# Fitting a nanobody to a charged helix-turn-helix surface

How does a small binder hold a surface that offers so little nonpolar side chain to bury? This site, on a DNA-binding helix-turn-helix protein from Bifidobacteriaceae, mixes arginines and lysine with acidic and other polar groups. Each gives up favorable contact with water when covered, and needs something in return.

Target sequence: MSQIGHADIDENKIERNMFHMELIVPTSSQLGLALKNVLAKANITQDMLATKAGIPRNTLNRKINGGVFRFDELTRISKVCKTPLSKILEQAEKQAALAGKEKSQPC

Starting nanobody: EVQLVESGGGLVQAGGSLRLSCAASGSTFSDSDLGWYRQAPGKQRVVVASISSDGNIEYSNSVKGRFTISRDNAKNTVYLQMNSLKPEDTAVYYCWLDTSYGGDYWGQGTQVTVSS

Structure prediction before any mutation:
């Protein structure tokens, strides 16, 4: 059971520490969005990617839509799309940055 | 960890049938995607058939209508019924299991040889 009372006086310090720990780290869903963008740029369908990367189509679809990729799967995708893995990850970080901006906008 | 043990491979004449079985050890079978790959000499390992944890099935075009994948979650076993076998089906067949949390596992492979 969590304790609330005066132990929460340090909330400003906790929030400041969270700001210092604010590293933009993509989620699995944001990696999936990045991969969709990479596929569109390479003019490669998910079906073609599944065949060439050796991943069953339904498994690939699940992973692109928020599932977990293994590193070796990402390297195979990188080769099929002729896109460095670093650029794929950079796209995922851009998706994460966009989600952070939307989250900070007043509603 | 998960271990996969394949059986049912062998030599068969064209037009014949074989049934491959793959028994999995471990507690993640029912939540996993399952499949069969094959690798012909000098070629890449390719997907033959898969069945997802929610029961969605797919086949490669070269085997559709001839092969049937199924799973028995109570026995932790995936099957490949191979009918109307052709010499082009000659390959090492591999059982494959993919967990929802990033693990994948492979069987040792079983040779299927189809003579004309």
């Amino acid at each position: 059971m969590s304790q609330i009372g005066h132990a929460d006086i340090d909330e400003n310090k906790i929030e400041r520490n969270m700001f210092h720990m604010e590293l933009i780290v993509p989620t699995s869903s944001q990696l999936g969005l990045a991969l969709k963008n990479v596929l569109a740029k390479a003019n490669i369908t998910q079906d073609m990617l599944a065949t060439k990367a050796g991943i069953p189509r339904n498994t690939l679809n699940r992973k692109i839509n928020g599932g977990v990729f293994r590193f070796d799967e990402l390297t195979r995708i990188s080769k099929v799309c002729k896109t460095p893995l670093s650029k794929i990850l950079e796209q995922a970080e851009k998706q994460a940055a966009l989600a952070g901006k939307e989250k900070s906008q007043p509603c | 960890e998960v271990q996969l043990v394949e059986s049912g491979g062998g030599l068969v004449q064209a037009g014949g049938s074989l049934r491959l079985s793959c028994a999995a050890s471990g507690s993640t079978f029912s939540d996993s995607d399952l499949g069969w790959y094959r690798q012909a000499p000098g070629k890449q390992r390719v997907v033959v058939a898969s069945i997802s944890s929610d029961g969605n099935i797919e086949y490669s075009n070269s085997v559709k209508g001839r092969f049937t994948i199924s799973r028995d979650n109570a026995k932790n076993t995936v099957y490949l019924q191979m009918n109307s076998l052709k010499p082009e089906d000659t390959a090492v067949y591999y059982c494959w299991l993919d967990t929802s949390y990033g693990g994948d596992y492979w069987g040792q492979g079983t040779q299927v040889t189809v003579s004309s």

All structures and binding outcomes here come from computation, not measurement. Numbering runs sequentially along each chain, not by an antibody scheme.

Initially, the binder's framework residues Y37 and V47 meet target G54 and P56, while its CDR2 lies along target P56, R57 and N58. Binder D33 in CDR1 engages target T59 and R62. From CDR3, W96 rests on target P56 and T59, and D98 and D104 reach basic side chains. Each variant is built on, and compared with, the best design so far, called the template.

## S to L at position 50

Problem: Could S to L at position 50 cost the binder some of its grip?

Solution: Yes, the predicted grip loosens sharply. This CDR2 serine sits against target P56, and with leucine no reliable complex emerges. Leucine might suit a proline ring chemically, but it probably lacks room here.

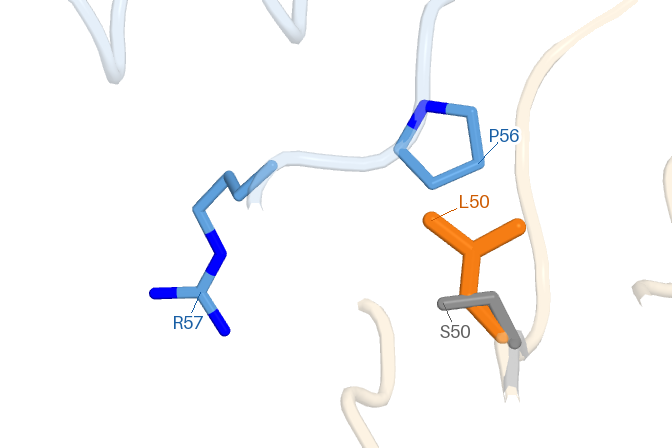
S to L at 50, laid onto the earlier pose near target P56 and R57, with the old side chain gray, the new orange and target residues blue. Throughout, dashed lines are the polar contacts of just the one model drawn; only those that persist from model to model count as bonds in the text.

## E to D at position 58, S to L at position 100

Problem: Is E to D at position 58, with S to L at position 100, an upgrade?

Solution: Yes, a predicted upgrade, and this becomes the template. In CDR2, glutamate lay against target P56 and R57, hydrogen bonding to R57 and N58. The shorter aspartate forms a salt bridge with R57 and keeps a bond to the N58 backbone. In CDR3, leucine packs against target R62, which serine only grazed. Binder S50 and the binder's N56 backbone also gain hydrogen bonds to target N58. Either mutation could be responsible for the improvement.

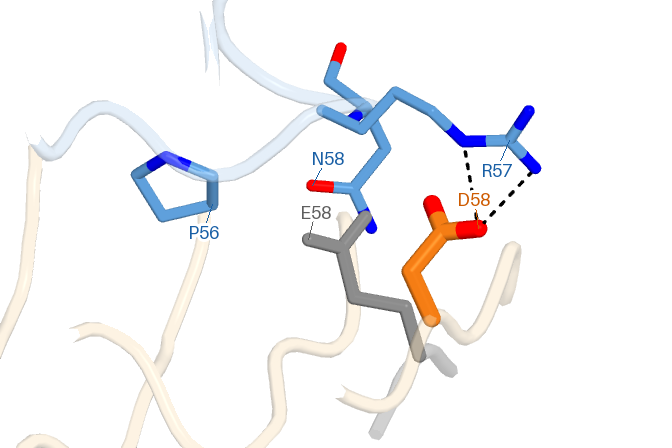
E to D at 58, beside target P56, R57 and N58.

## D to N at position 58, L to G at position 100

Problem: Report the expected outcome of D to N at position 58 with L to G at position 100.

Solution: Binding is likely much impaired. The binder gives up the charge that paired with target R57 and the side chain that covered target R62, and no dependable pose remains. Either loss could matter.

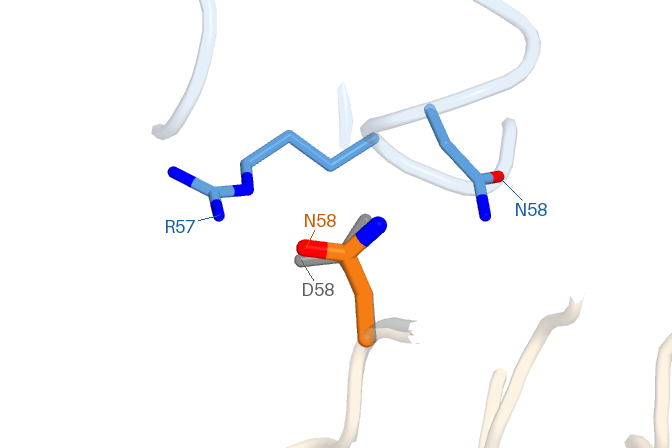
D to N at 58, laid onto the earlier pose near target R57 and N58.

## S to H at position 52, G to L at position 102

Problem: Could S to H at position 52, with G to L at position 102, weaken the hold?

Solution: Yes, the modelled hold weakens greatly. The CDR2 serine only brushed target N58, and the CDR3 glycine only brushed target V68 and R70. Their replacements yield no convincing complex, perhaps through crowding or altered loop shape.

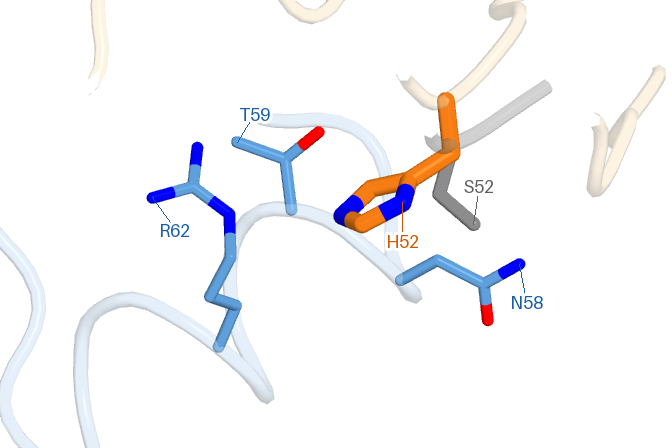
S to H at 52, near target N58, T59 and R62.

## I to F at position 51, Y to I at position 101

Problem: Is I to F at position 51, with Y to I at position 101, an upgrade?

Solution: No, a large predicted downgrade, with no trustworthy pose. Binder I51 in CDR2 hardly met target N58, and Y101 in CDR3 hardly met target V68. Such faint contacts do not explain the result.

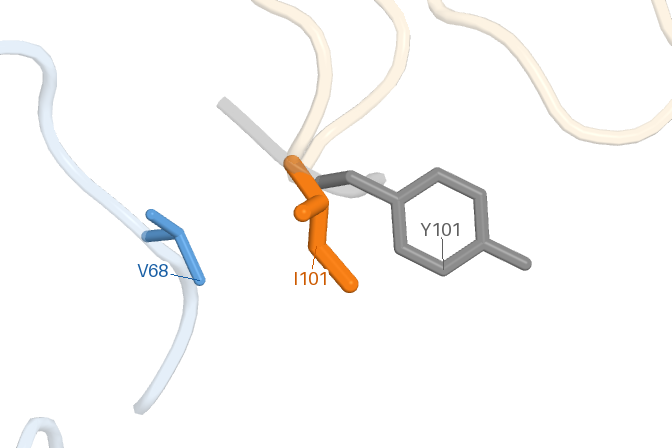
Y to I at 101, laid onto the earlier pose near target V68.

## D to E at position 104

Problem: What is the expected effect of D to E at position 104?

Solution: Binding likely improves, and the template now carries E104. Both acids at this CDR3 position lie against target R70 and form a salt bridge with it. The extra methylene may allow better geometry, evidently enough to offset approaching the like charge of target D72 and losing binder V47's contact with target G54.

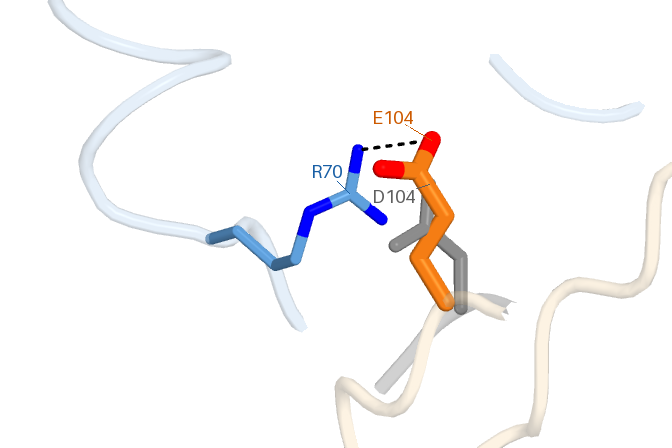
D to E at 104, beside target R70.

## S to Y at position 52

Problem: Could S to Y at position 52 loosen the grip?

Solution: Yes, the computed grip loosens. Serine rested against target N58, whereas tyrosine spreads across P56, N58 and T59 and hydrogen bonds to the R57 and N58 backbone. But binder S50 and N56 lose their bonds to target N58, binder V47 leaves target P56, and binder E104 nears the acidic target E73. The ring seems to win its contacts at its neighbors' expense.

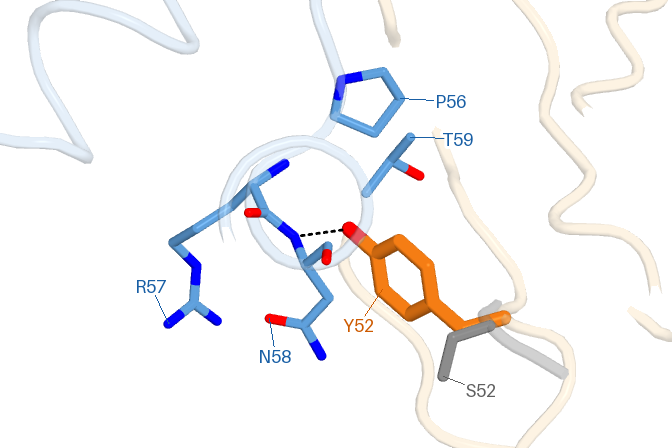
S to Y at 52, among target P56, R57, N58 and T59.

## G to D at position 103

Problem: Is G to D at position 103 an upgrade?

Solution: No, more of a sidegrade in the prediction, so the template stands. Neither residue at this CDR3 position makes lasting contact with the target. An added acid apparently gains little without a partner in reach.

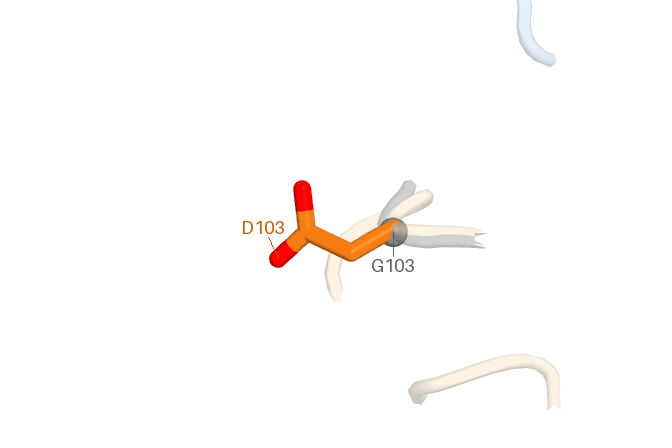
G to D at 103, with no target residue close enough to draw.

## S to G at position 50, Y to S at position 101

Problem: Report the expected outcome of S to G at position 50 with Y to S at position 101.

Solution: Binding is likely improved, and both mutations enter the template. Glycine gives up serine's hydrogen bond to target N58 and most of its contact with target P56. Binder position 101 stays marginal to target V68. Elsewhere, binder V47 settles against target G54 and I55, and binder N56 packs against target N58 instead of hydrogen bonding to it. Binder S52 loses its packing there, and binder D58 its salt bridge with target R57. Less bulk may allow closer seating, though neither mutation is tested alone.

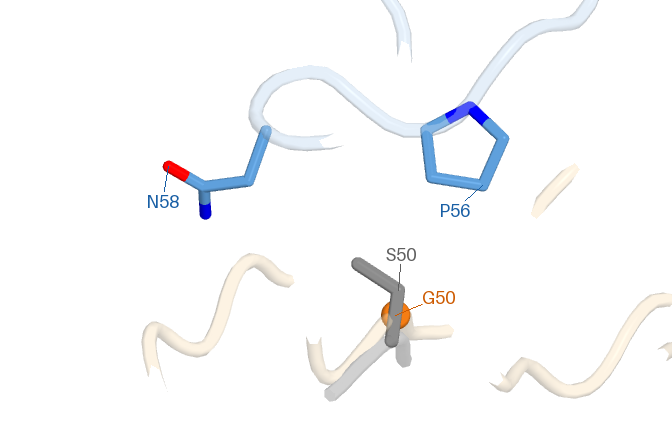
S to G at 50, near target P56 and N58.

## L to F at position 100, G to Y at position 102

Problem: Could L to F at position 100, with G to Y at position 102, cost some grip?

Solution: Yes, the predicted grip slackens. Phenylalanine extends the contact from target R62 to T59 and K63, while tyrosine finds no steady partner. Binder S53 gains a hydrogen bond to target R62, but binder D98 loses its salt bridge to that arginine, which may outweigh the added packing.

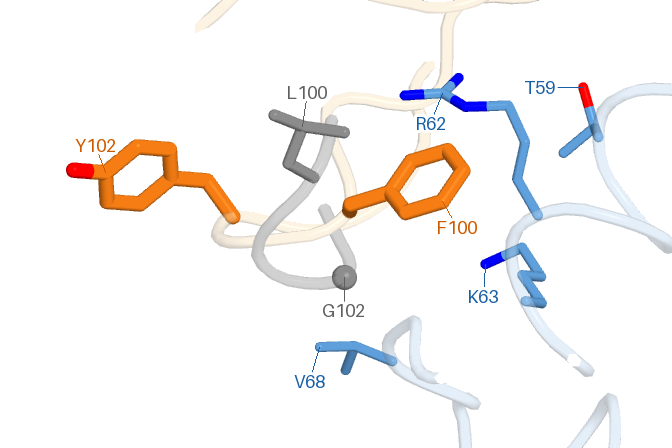
L to F at 100 and G to Y at 102, near target T59, R62, K63 and V68.

## L to V at position 100

Problem: Is L to V at position 100 an upgrade?

Solution: No, a computed sidegrade, and leucine stays. Valine only skims target R62 and V68, suggesting that leucine's fuller packing on R62 contributes little in this template.

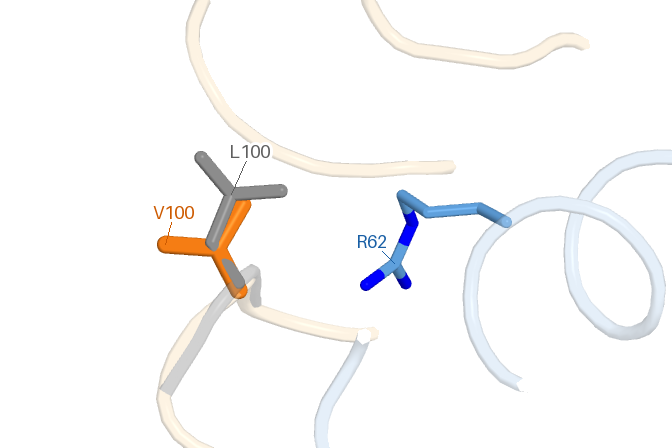
L to V at 100, beside target R62.

## G to N at position 50, D to Y at position 98

Problem: What should we expect from G to N at position 50 with D to Y at position 98?

Solution: Binding is likely severely impaired, and no credible pose appears. Asparagine restores bulk beside target P56, while tyrosine removes the CDR3 charge that bridged target R62, K63 and R70. The pair cannot tell us which matters more.

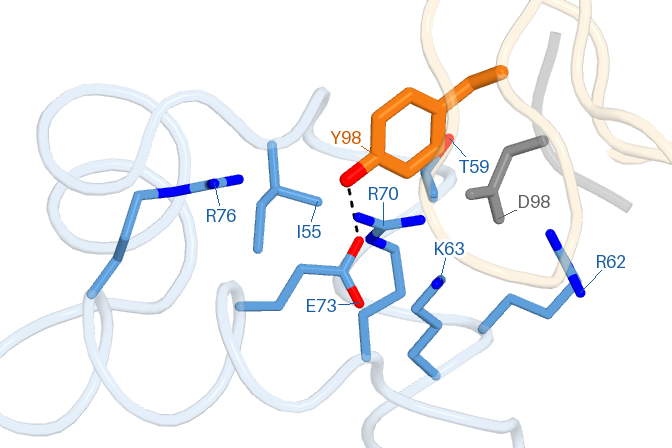
D to Y at 98, with target residues including R62, K63, R70 and E73.

## D to T at position 98

Problem: Could D to T at position 98 weaken the hold?

Solution: Yes, the modelled hold weakens drastically, leaving no reliable complex. Threonine is small and polar but cannot form salt bridges with target R62, K63 and R70. This lone mutation suggests that the aspartate's attraction to that cluster far exceeds any repulsion from nearby target E73.

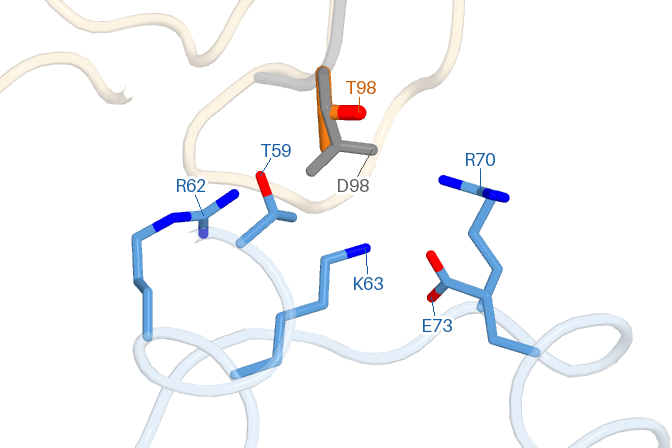
D to T at 98, laid onto the earlier pose near target R62, K63, R70 and E73.

## S to Q at position 52

Problem: Is S to Q at position 52 an upgrade?

Solution: No, a steep predicted downgrade, without a dependable pose. Serine now makes only glancing contact with target N58, so lost contacts do not explain this. Every larger residue tried here accompanies a decline, hinting at limited room, although tyrosine fares better than glutamine, so size is not the whole story.

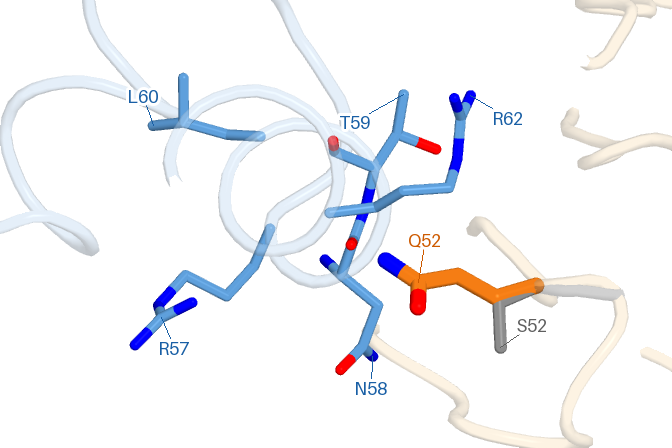
S to Q at 52, laid onto the earlier pose near target R57, N58, T59 and R62.

## D to W at position 58, L to W at position 100

Problem: Report the expected outcome of D to W at position 58 with L to W at position 100.

Solution: Binding is likely far poorer. In this template, aspartate lies against target P56 and R57 and hydrogen bonds to the R57 and N58 backbone and to N58's side chain. Tryptophan keeps the packing but none of those bonds, while binder W100 merely grazes target R62 and V68. The pose shifts, separating binder V47 from target I55 and binder N56 from target N58. Aromatic surface seems a poor substitute for the polar network.

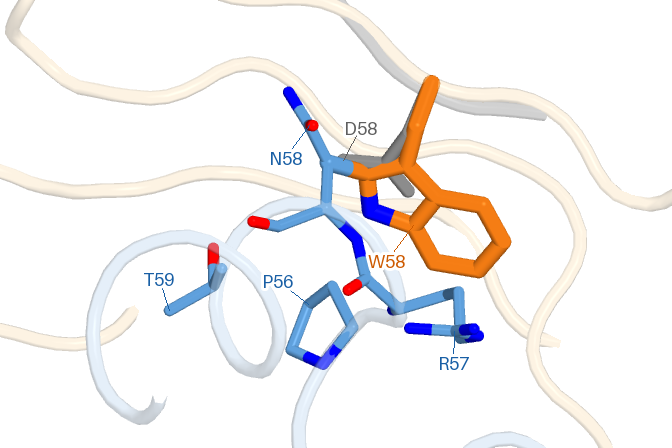
D to W at 58, with the old binder laid onto the new pose near target P56, R57, N58 and T59.

## I to L at position 57

Problem: Could I to L at position 57 cost the binder some grip?

Solution: No, the predicted grip stays about as before, and the template is unchanged. This CDR2 residue hydrogen bonds to target N58 through its own backbone, which leucine does equally well. Binder N56 loses its packing on target N58 at little apparent cost.

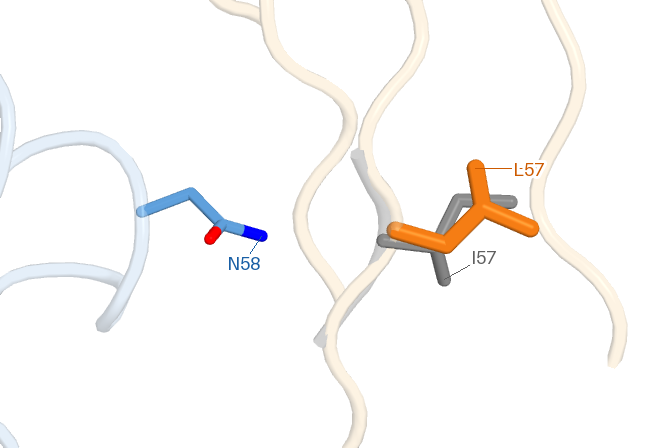
I to L at 57, beside target N58.

## D to T at position 58, D to N at position 98

Problem: Is D to T at position 58, with D to N at position 98, an upgrade?

Solution: No, a major computed downgrade, with no convincing complex. Neutral residues replace the carboxylates that held target R57 and N58 and the R62, K63 and R70 cluster. Asparagine preserves aspartate's shape, so the result fits a need for charge at binder position 98, though the accompanying mutation prevents a clean test.

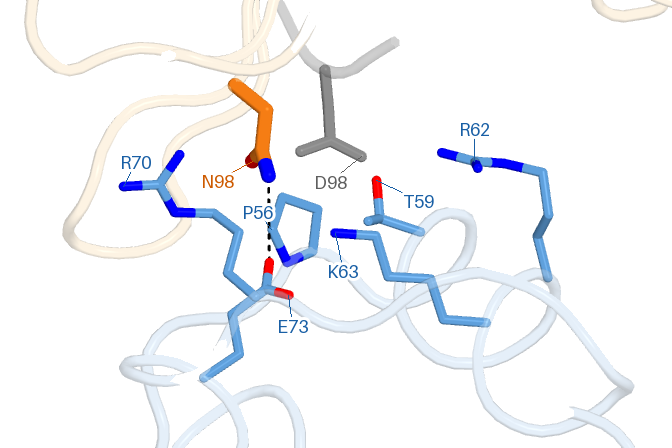
D to N at 98, with target residues including R62, K63, R70 and E73.

## I to S at position 57

Problem: What is the expected effect of I to S at position 57?

Solution: Binding is likely comparable, so isoleucine stays. Serine loses the backbone hydrogen bond to target N58, but binder N56 trades its packing for just such a bond, and binder D58 moves against target N58. The neighbors appear to compensate.

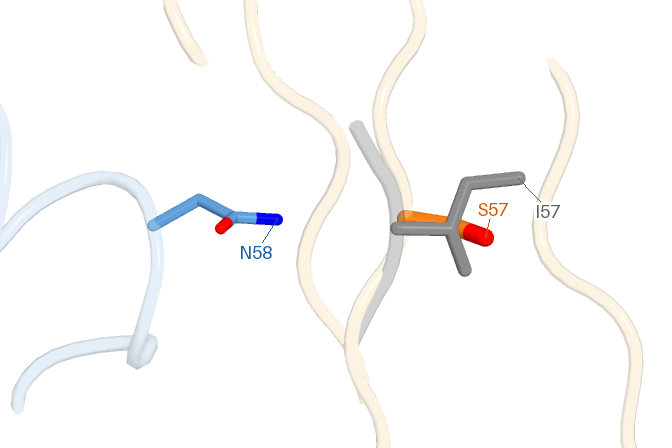
I to S at 57, beside target N58.

## What this target wants from a binder

The best design carries G50, D58, L100, S101 and E104. It has a confidently modelled interface and is predicted to bind far better than the starting nanobody.

Final sequence: EVQLVESGGGLVQAGGSLRLSCAASGSTFSDSDLGWYRQAPGKQRVVVAGISSDGNIDYSNSVKGRFTISRDNAKNTVYLQMNSLKPEDTAVYYCWLDTLSGGEYWGQGTQVTVSS

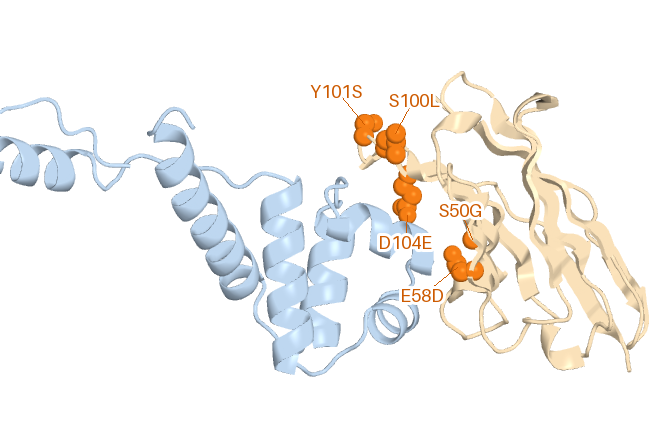
The whole final complex, with the target pale blue, the binder pale orange and side chains that differ from the start as orange spheres.

The predictions favor well-placed acids on the binder: aspartate at 98 for target R62, K63 and R70, glutamate at 104 for target R70, and aspartate at 58 for the backbone of target R57 and N58. Support is most direct at 98 and 104, since position 58 changes only alongside other mutations. Binder D33, Y37, V47 and W96 complete the interface from target G54 to R62, but their replacement is untested.

They also favor small binder residues at 50 and 52, facing target P56 and N58, and a modest aliphatic side chain at 100, near target R62. Binder positions 57 and 103 tolerate the substitutions tried. They disfavor neutralizing D98, enlarging 50 or 52, and adding aromatic contacts that displace existing hydrogen bonds or salt bridges.